# Fitting a nanobody to a peptidylprolyl isomerase

A tryptophan sits in a short helix of this peptidylprolyl isomerase, surrounded by tyrosines, phenylalanines and other greasy side chains. Together they form the pocket our nanobody faces. All structures and binding effects here come from computation, not measurement.

Target: MSLQIEVTQKGNGDREAKAGDNVSVHYRGALASNGEKFDASHDRSKPLAFKLGAGQAIQGWDQGISGMVVGEKRKLTIPPSLGYGNQKVGPIPAGSILGTNQTVIPV

Starting nanobody: QVQLVESGGGLVQAGGSLRLSCAASGIDLDNFSVAWYRQDPGKQRALVARIDRFGKTDYDDSVKGRFTISRDNAKNTVHLQMNSLKPEDTAVYYCNALRLLLRLDYWGQGTQVTVSS

Predicted structure:
């Protein structure tokens, strides 16, 4: 039921992402159940941008990306309650636990 | 403003072909999972075909081998090639663009496909 956050690479500097910031991330997302990748940014070189803490992303991202510095890498294990719940969304089955890896990059 | 515009629908005889196009403005479709849905009168929209950001496709069983979804990122469009059309394929077809991990889910206005016997 809880978000799991693992810092897998230290970032640069002291400036932490906060609610209200526009952040850009490179990321990979996969289903925890079978490791099947459902989304990624890296092969396209263009990062994904959004306003942190504003509900533009799933709750697991708003919570799990908060506090990241540029260059930091985190692995998030996102329970359904902070993801898509019991709702099927595109290729993501209802009740899915999501695994994401992301890096905050400079805008 | 974000806009998805479907085109290419119309009236066609059974056994014929149509090519649907979904053109986007305000977003870059290569950042989205893009799908075609159909809606029959009085029913919920049903998935017909999806192409993800990696080029992986998924089709409803009723259209496998007859329909092909493809991307044209240079034109910011997604297409549905509809071959060997049957009267049962008659429906309004909608383009959907979904950006996973964000709460962005865009829909077009639909294009009518009518297949006559």
């Amino acid at each position: 039921m809880s978000l799991q956050i693992e810092v897998t690479q230290k970032g640069n500097g002291d400036r932490e992402a906060k609610a209200g910031d526009n952040v850009s991330v490179h990321y990979r997302g996969a289903l925890a159940s079978n490791g099947e990748k459902f989304d990624a940014s890296h092969d396209r070189s263009k990062p994904l941008a959004f306003k942190l803490g504003a509900g533009q992303a799933i709750q697991g991202w708003d919570q799990g990306i908060s506090g990241m510095v540029v260059g930091e890498k985190r692995k998030l294990t996102i329970p359904p309650s902070l993801g898509y719940g019991n709702q099927k969304v595109g290729p993501i089955p209802a009740g899915s636990i999501l695994g994401t890896n992301q890096t905050v990059i400079p805008v | 403003q974000v806009q998805l515009v479907e085109s290419g629908g119309g009236l066609v005889q059974a056994g014929g072909s149509l090519r649907l196009s979904c053109a986007a403005s305000g977003i870059d479709l290569d950042n989205f999972s893009v799908a075609w849905y159909r809606q029959d009168p009085g029913k919920q929209r049903a998935l017909v075909a999806r192409i993800d950001r990696f080029g992986k496709t998924d089709y409803d069983d009723s259209v496998k081998g007859r329909f092909t979804i493809s991307r044209d990122n240079a034109k910011n469009t997604v297409h549905l090639q509809m071959n060997s059309l049957k009267p049962e394929d008659t429906a309004v077809y909608y383009c959907n663009a979904l950006r996973l991990l964000l709460r962005l889910d865009y829909w077009g206005q639909g294009t009518q496909v009518t297949v006559s016997s």

Numbering runs sequentially along each chain, with no antibody scheme. The tryptophan is the target's Trp61, and the binder's CDR3 loop reaches it with Leu101, while CDR1 and CDR2 lie along the rim. Every substitution is in the binder, and each variant is compared with the parent, the best design so far.

## CDR3 and the pocket

Do Phe32 to Tyr and Leu98 to Arg improve affinity? Prediction: no, affinity drops, and the parent stays.

Phe32 has no steady target contact, while Leu98 rests on the target's Val89. A charged arginine may suit that greasy spot poorly, but the variant cannot be placed reliably, and neither substitution is tested alone.

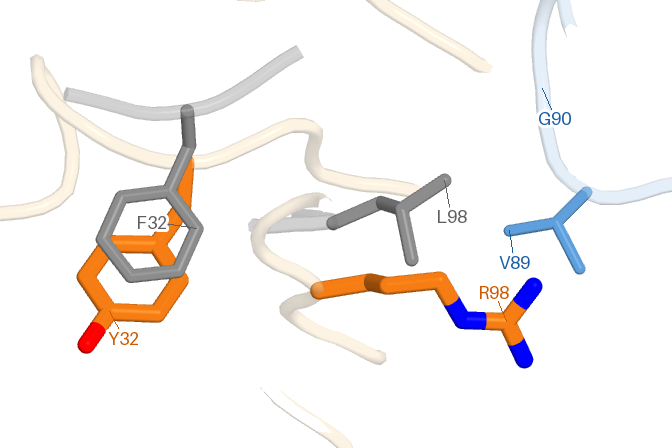
Leu98 to Arg and Phe32 to Tyr near the target's Val89 and Gly90, with old side chains gray, new ones orange and target residues blue. Dashes in these pictures mark polar contacts in a single prediction; the discussion ignores those that don't recur across predictions.

Arg103 to Pro: keep or toss? Prediction: toss; binding worsens.

Arg103 hydrogen-bonds to the backbone of the target's Gln56 and Ala57. Proline's rigid ring may distort this end of CDR3, though the model offers no dependable pose to check.

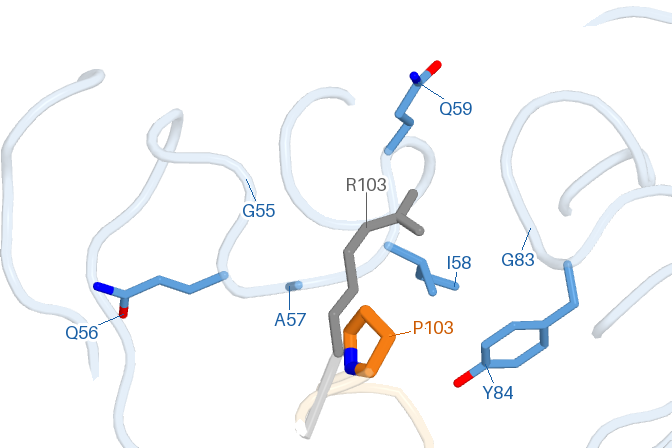
Arg103 to Pro beside the target's Gly55, Gln56 and Ala57.

What should we expect from Asp28 to Thr and Leu101 to Ser? Prediction: greatly diminished binding.

Asp28 makes no lasting contact, but Leu101 nestles among the target's Tyr27, Phe38, Ile58, Trp61 and Thr100, its backbone hydrogen-bonding to Ile58 and Tyr84. The new pose is uncertain. Small, polar serine probably leaves the pocket underfilled, making it the likelier culprit.

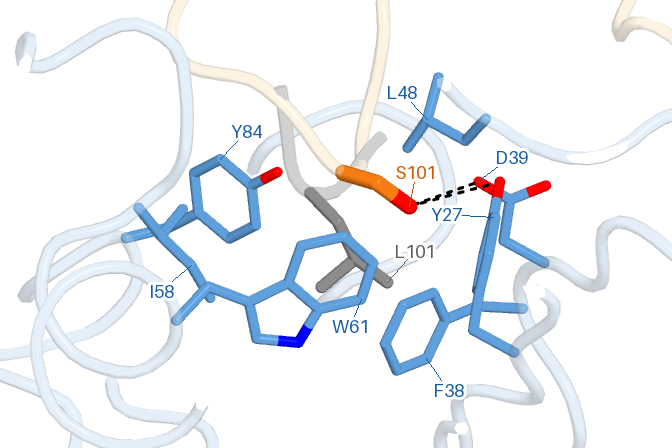
Leu101 to Ser among the target's Tyr27, Phe38, Ile58 and Trp61.

Do Arg99 to Leu and Arg103 to Gln help or hurt? Prediction: neither, so the parent stays.

Leu99 leans on the target's Leu48 just as arginine does. Gln103 trades the hydrogen bonds to the target's Gln56 and Ala57 for packing against Ala57 and Ile58. Neither positive charge seems essential.

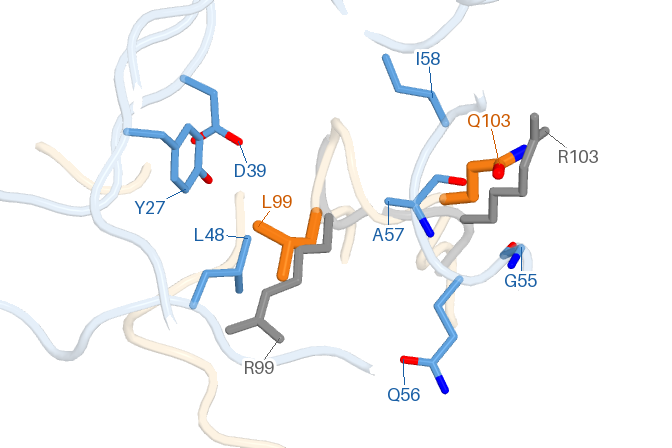
Arg99 to Leu and Arg103 to Gln with the target's Leu48, Gln56, Ala57 and Ile58.

If we introduce Arg99 to Pro, should the binder improve? Prediction: no, expect a steep decline.

Arg99 touches the target's Leu48, a job leucine can also do. With proline, no convincing pose emerges, perhaps because it bends the backbone leading into the pocket.

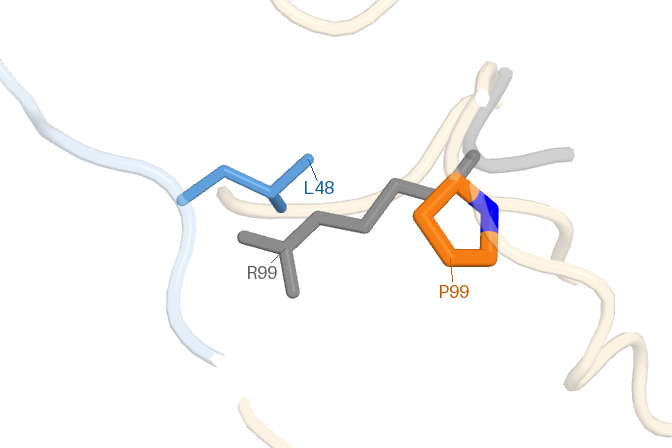
Arg99 to Pro next to the target's Leu48.

Do Arg99 to Phe and Leu102 to Phe improve affinity? Prediction: no, affinity drops sharply.

Both original residues touch the target's Leu48, and Leu102 also meets its Phe50 and Ala57. Two rigid rings may crowd this patch, but the pose is too uncertain to blame either.

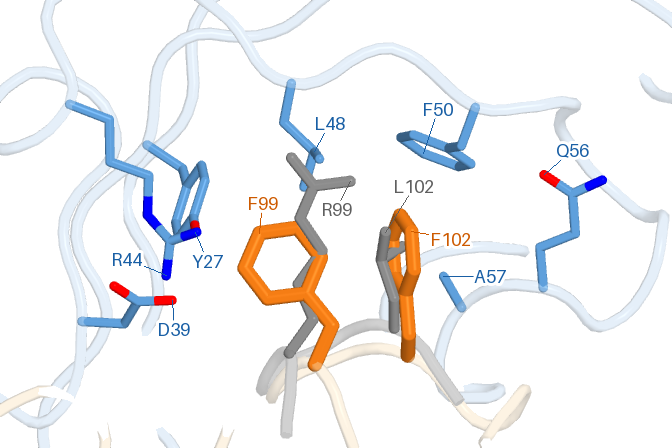
Arg99 to Phe and Leu102 to Phe around the target's Leu48, Phe50 and Ala57.

## The rim and the pocket walls

Arg53 to Tyr with Leu102 to Pro: keep or toss? Prediction: toss; binding worsens greatly.

In CDR2, Arg53 forms a salt bridge with the target's Asp39 and hydrogen bonds with its Tyr27 and Ala40, while lying against the like-charged Arg44. Tyrosine cannot keep that bridge, and proline may both kink CDR3 and forfeit Leu102's packing. No reliable pose separates these explanations.

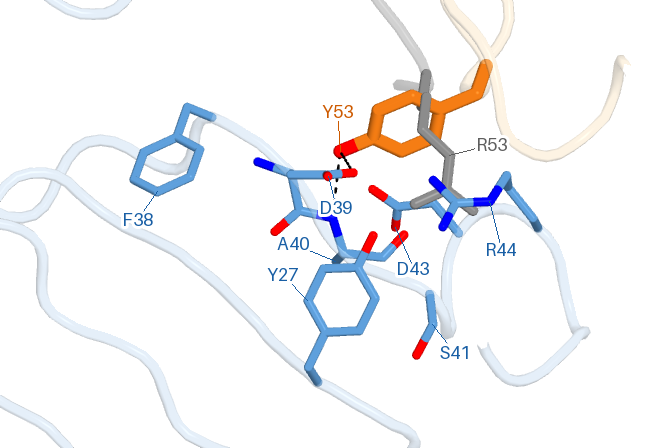
Arg53 to Tyr near the target's Tyr27, Asp39 and Arg44.

What is the expected effect of Leu98 to Phe and Leu100 to Glu? Prediction: much weaker binding.

Leu98 covers the target's Val89, and Leu100 tucks against its Phe38, Pro91 and Ile92. Burying glutamate's charge there would be costly, a plausible explanation even though the variant's placement is unresolved and phenylalanine may contribute.

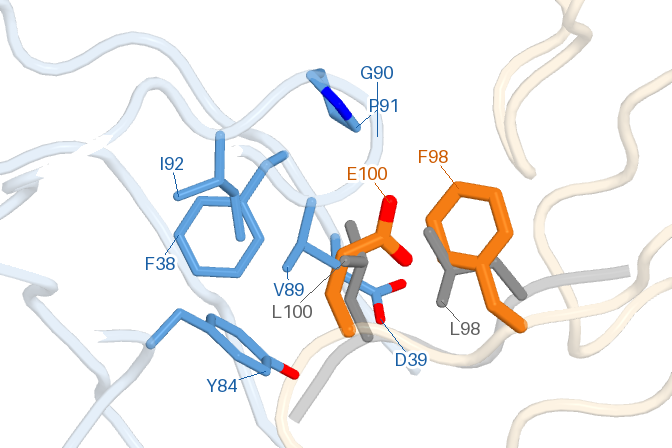
Leu98 to Phe and Leu100 to Glu by the target's Phe38, Val89, Pro91 and Ile92.

Do Asp30 to Ser and Leu101 to Phe help or hurt? Prediction: they hurt.

Serine gives up the charge that pairs Asp30 with the target's Arg44, and phenylalanine may be too bulky for Leu101's place beside the target's Trp61. Without a trustworthy pose, both remain suspects.

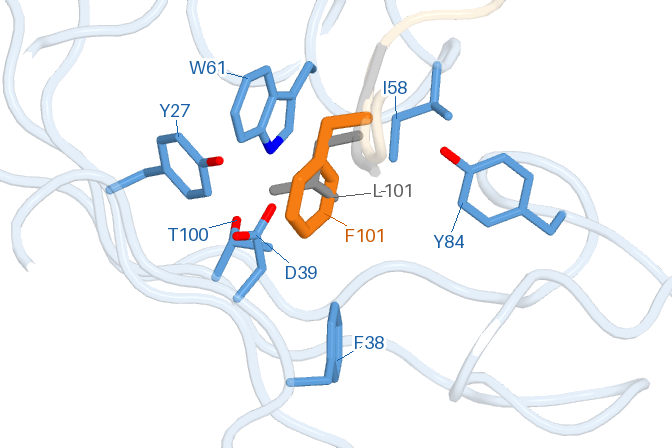
Leu101 to Phe among the target's Tyr27, Phe38 and Trp61.

If we introduce Arg53 to Ile and Leu98 to Phe, should the binder improve? Prediction: no, expect a decline.

Ile53 loses arginine's salt bridge, instead touching the target's Ala40 and making a backbone hydrogen bond to its His42. Phe98 loses hold of the target's Val89. New contacts from the binder's Arg99 and Leu100 apparently do not compensate, and either substitution could be responsible.

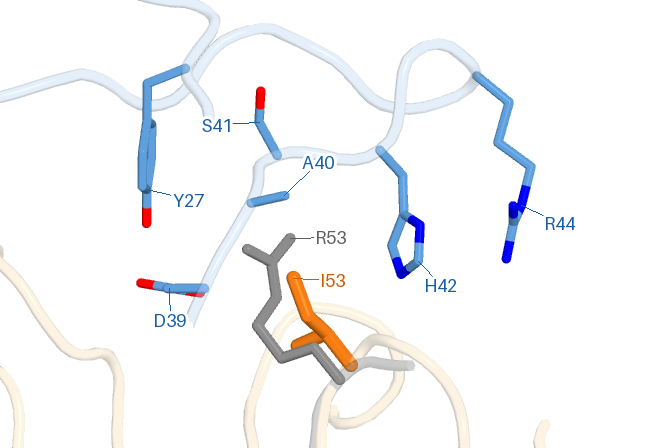
Arg53 to Ile with the target's Asp39, Ala40 and His42.

## CDR1 and the tip of CDR3

Do Ser33 to Leu and Arg103 to Asn improve affinity? Prediction: yes, affinity improves, and this variant becomes the parent.

Ser33 has no stable partner, whereas leucine reaches the nonpolar ring of the target's Pro91. Asn103 keeps the backbone pairing with the target's Gln56 and hydrogen-bonds to Gly55's backbone instead of Ala57's. Either could supply the gain, which comes despite the binder's Arg50 nearing the target's like-charged Lys88.

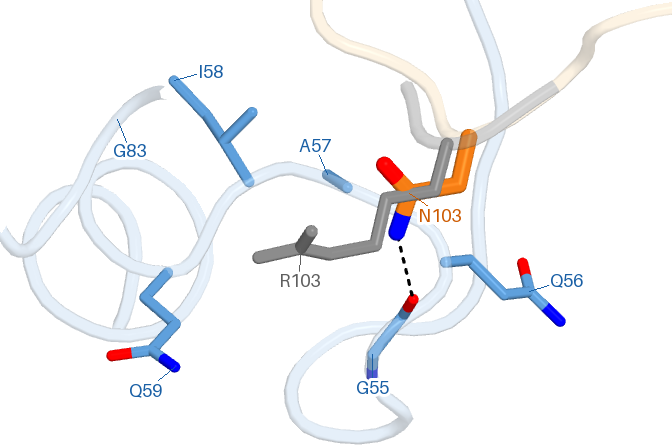
Arg103 to Asn beside the target's Gly55, Gln56 and Ala57.

Leu101 to Lys with Leu102 to Ile: keep or toss? Prediction: toss; binding is far worse.

Lysine would bring a charge into the pocket around the target's Trp61, and isoleucine branches closer to the backbone than the leucine lying on its Phe50. The charge looks the bigger problem, though the model settles on no clear pose.

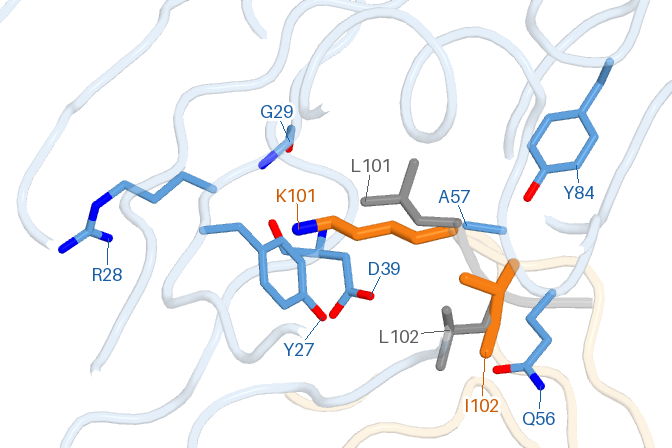
Leu101 to Lys and Leu102 to Ile, laid onto the parent's pose, near the target's Tyr27, Gln56 and Tyr84.

## The Asp39 edge and the Phe50 patch

What should we expect from Arg53 to His? Prediction: no real effect, so the parent stays.

Histidine replaces the salt bridge to the target's Asp39 with hydrogen bonds and packing against both Asp39 and Arg44. Neighboring contacts shift too, and the trade seems even.

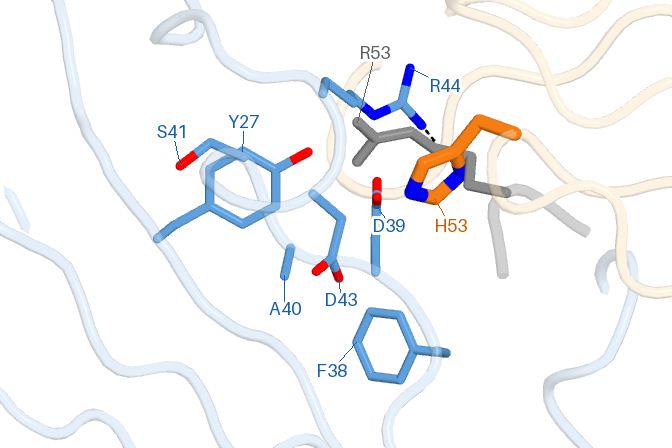
Arg53 to His near the target's Asp39 and Arg44.

Do Asn31 to Asp and Leu102 to Met help or hurt? Prediction: they help, and both are carried forward.

Asn31 only grazes the target's Ser45, while aspartate forms a salt bridge with its Lys46. Flexible Met102 retains leucine's contacts with the target's Leu48, Phe50 and Ala57 and adds Gln56. Both look useful, but their shares are unknown.

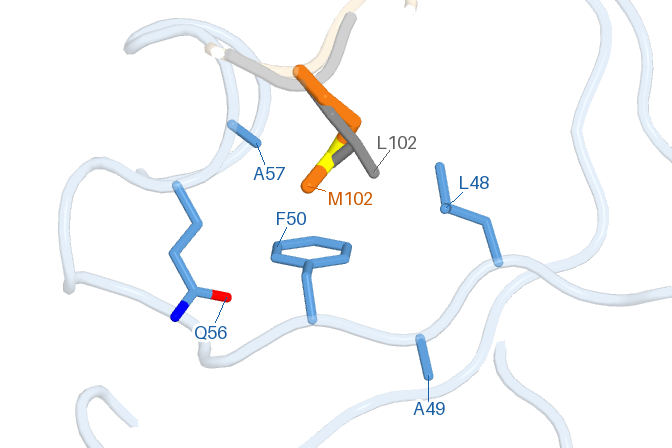
Leu102 to Met against the target's Leu48, Phe50, Gln56 and Ala57.

If we introduce Arg53 to Ile alone, should the binder improve? Prediction: yes, improvement expected, giving a new parent.

Isoleucine swaps arginine's salt bridge and hydrogen bonds for packing on the target's Asp39 and Ala40, and the binder's Asp30 gains a backbone hydrogen bond to the target's His42. Removing a positive charge beside the target's Arg44 may outweigh the losses. This casts suspicion on Phe98 in the earlier pairing, although that parent was different.

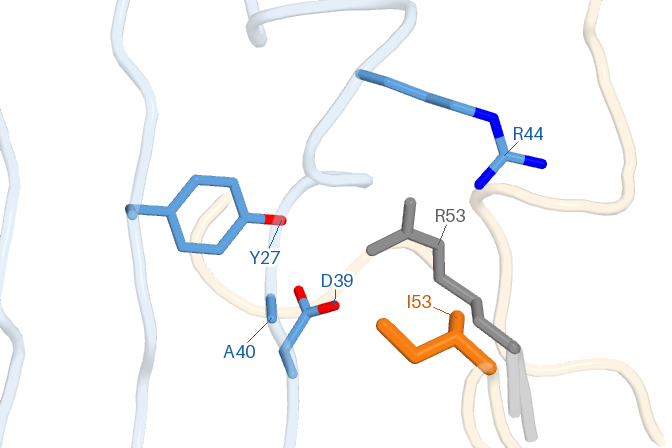
Arg53 to Ile with the target's Asp39, Ala40 and Arg44.

Do Ile53 to Arg and Met102 to Leu improve affinity? Prediction: no, affinity drops, and the parent stays.

Arginine regains the bridge to the target's Asp39, but also the repulsion from its Arg44. Leu102 no longer reaches the target's Gln56, and the binder's Asp30 loses its backbone bond to His42. This fits the preceding result without isolating methionine's value.

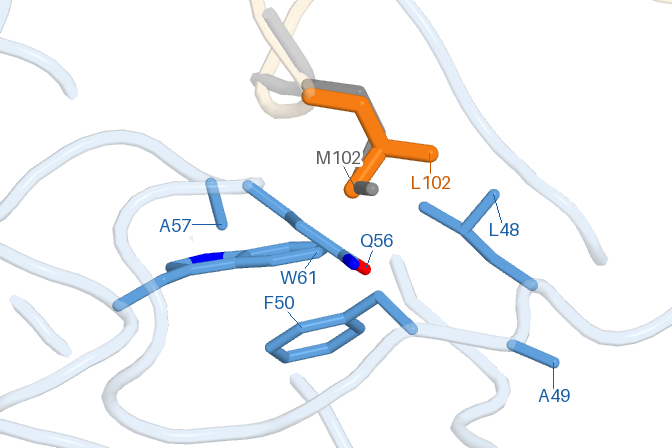
Met102 to Leu by the target's Leu48, Phe50 and Gln56.

## What this target wants

The best design carries Asn31 to Asp, Ser33 to Leu, Arg53 to Ile, Leu102 to Met and Arg103 to Asn. It is predicted to bind far better than the start, with a confidently modelled interface.

Final nanobody: QVQLVESGGGLVQAGGSLRLSCAASGIDLDDFLVAWYRQDPGKQRALVARIDIFGKTDYDDSVKGRFTISRDNAKNTVHLQMNSLKPEDTAVYYCNALRLLMNLDYWGQGTQVTVSS

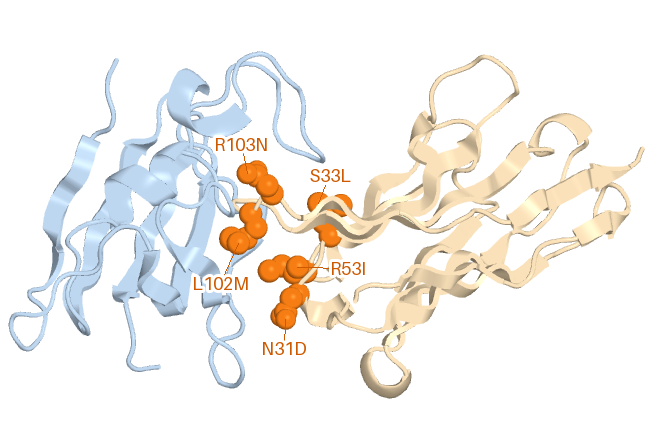
The final complex, target pale blue and binder pale orange, with side chains that differ from the start as orange spheres.

The predictions favor a nonpolar, aliphatic CDR3 core: Leu101 against the target's Trp61, Leu100 on its Phe38 and Pro91, Leu98 on its Val89, and Met102 across its Leu48 and Phe50. Small, polar Asn103 suits the target's backbone at Gly55 and Gln56.

At the rim, they favor acidic CDR1 residues, Asp28 and Asp31, facing the target's Lys46, with Leu33 on its Pro91 and uncharged Ile53 on its Asp39 and Ala40. The binder's Phe54 packing and Lys56 salt bridge to the target's Glu36 persist, but are untested.

They argue against proline at binder positions 99 and 103. On the less certain evidence of paired substitutions, they also disfavor proline at 102, serine at 101, charges at 98, 100 or 101, and aromatic rings in the CDR3 core.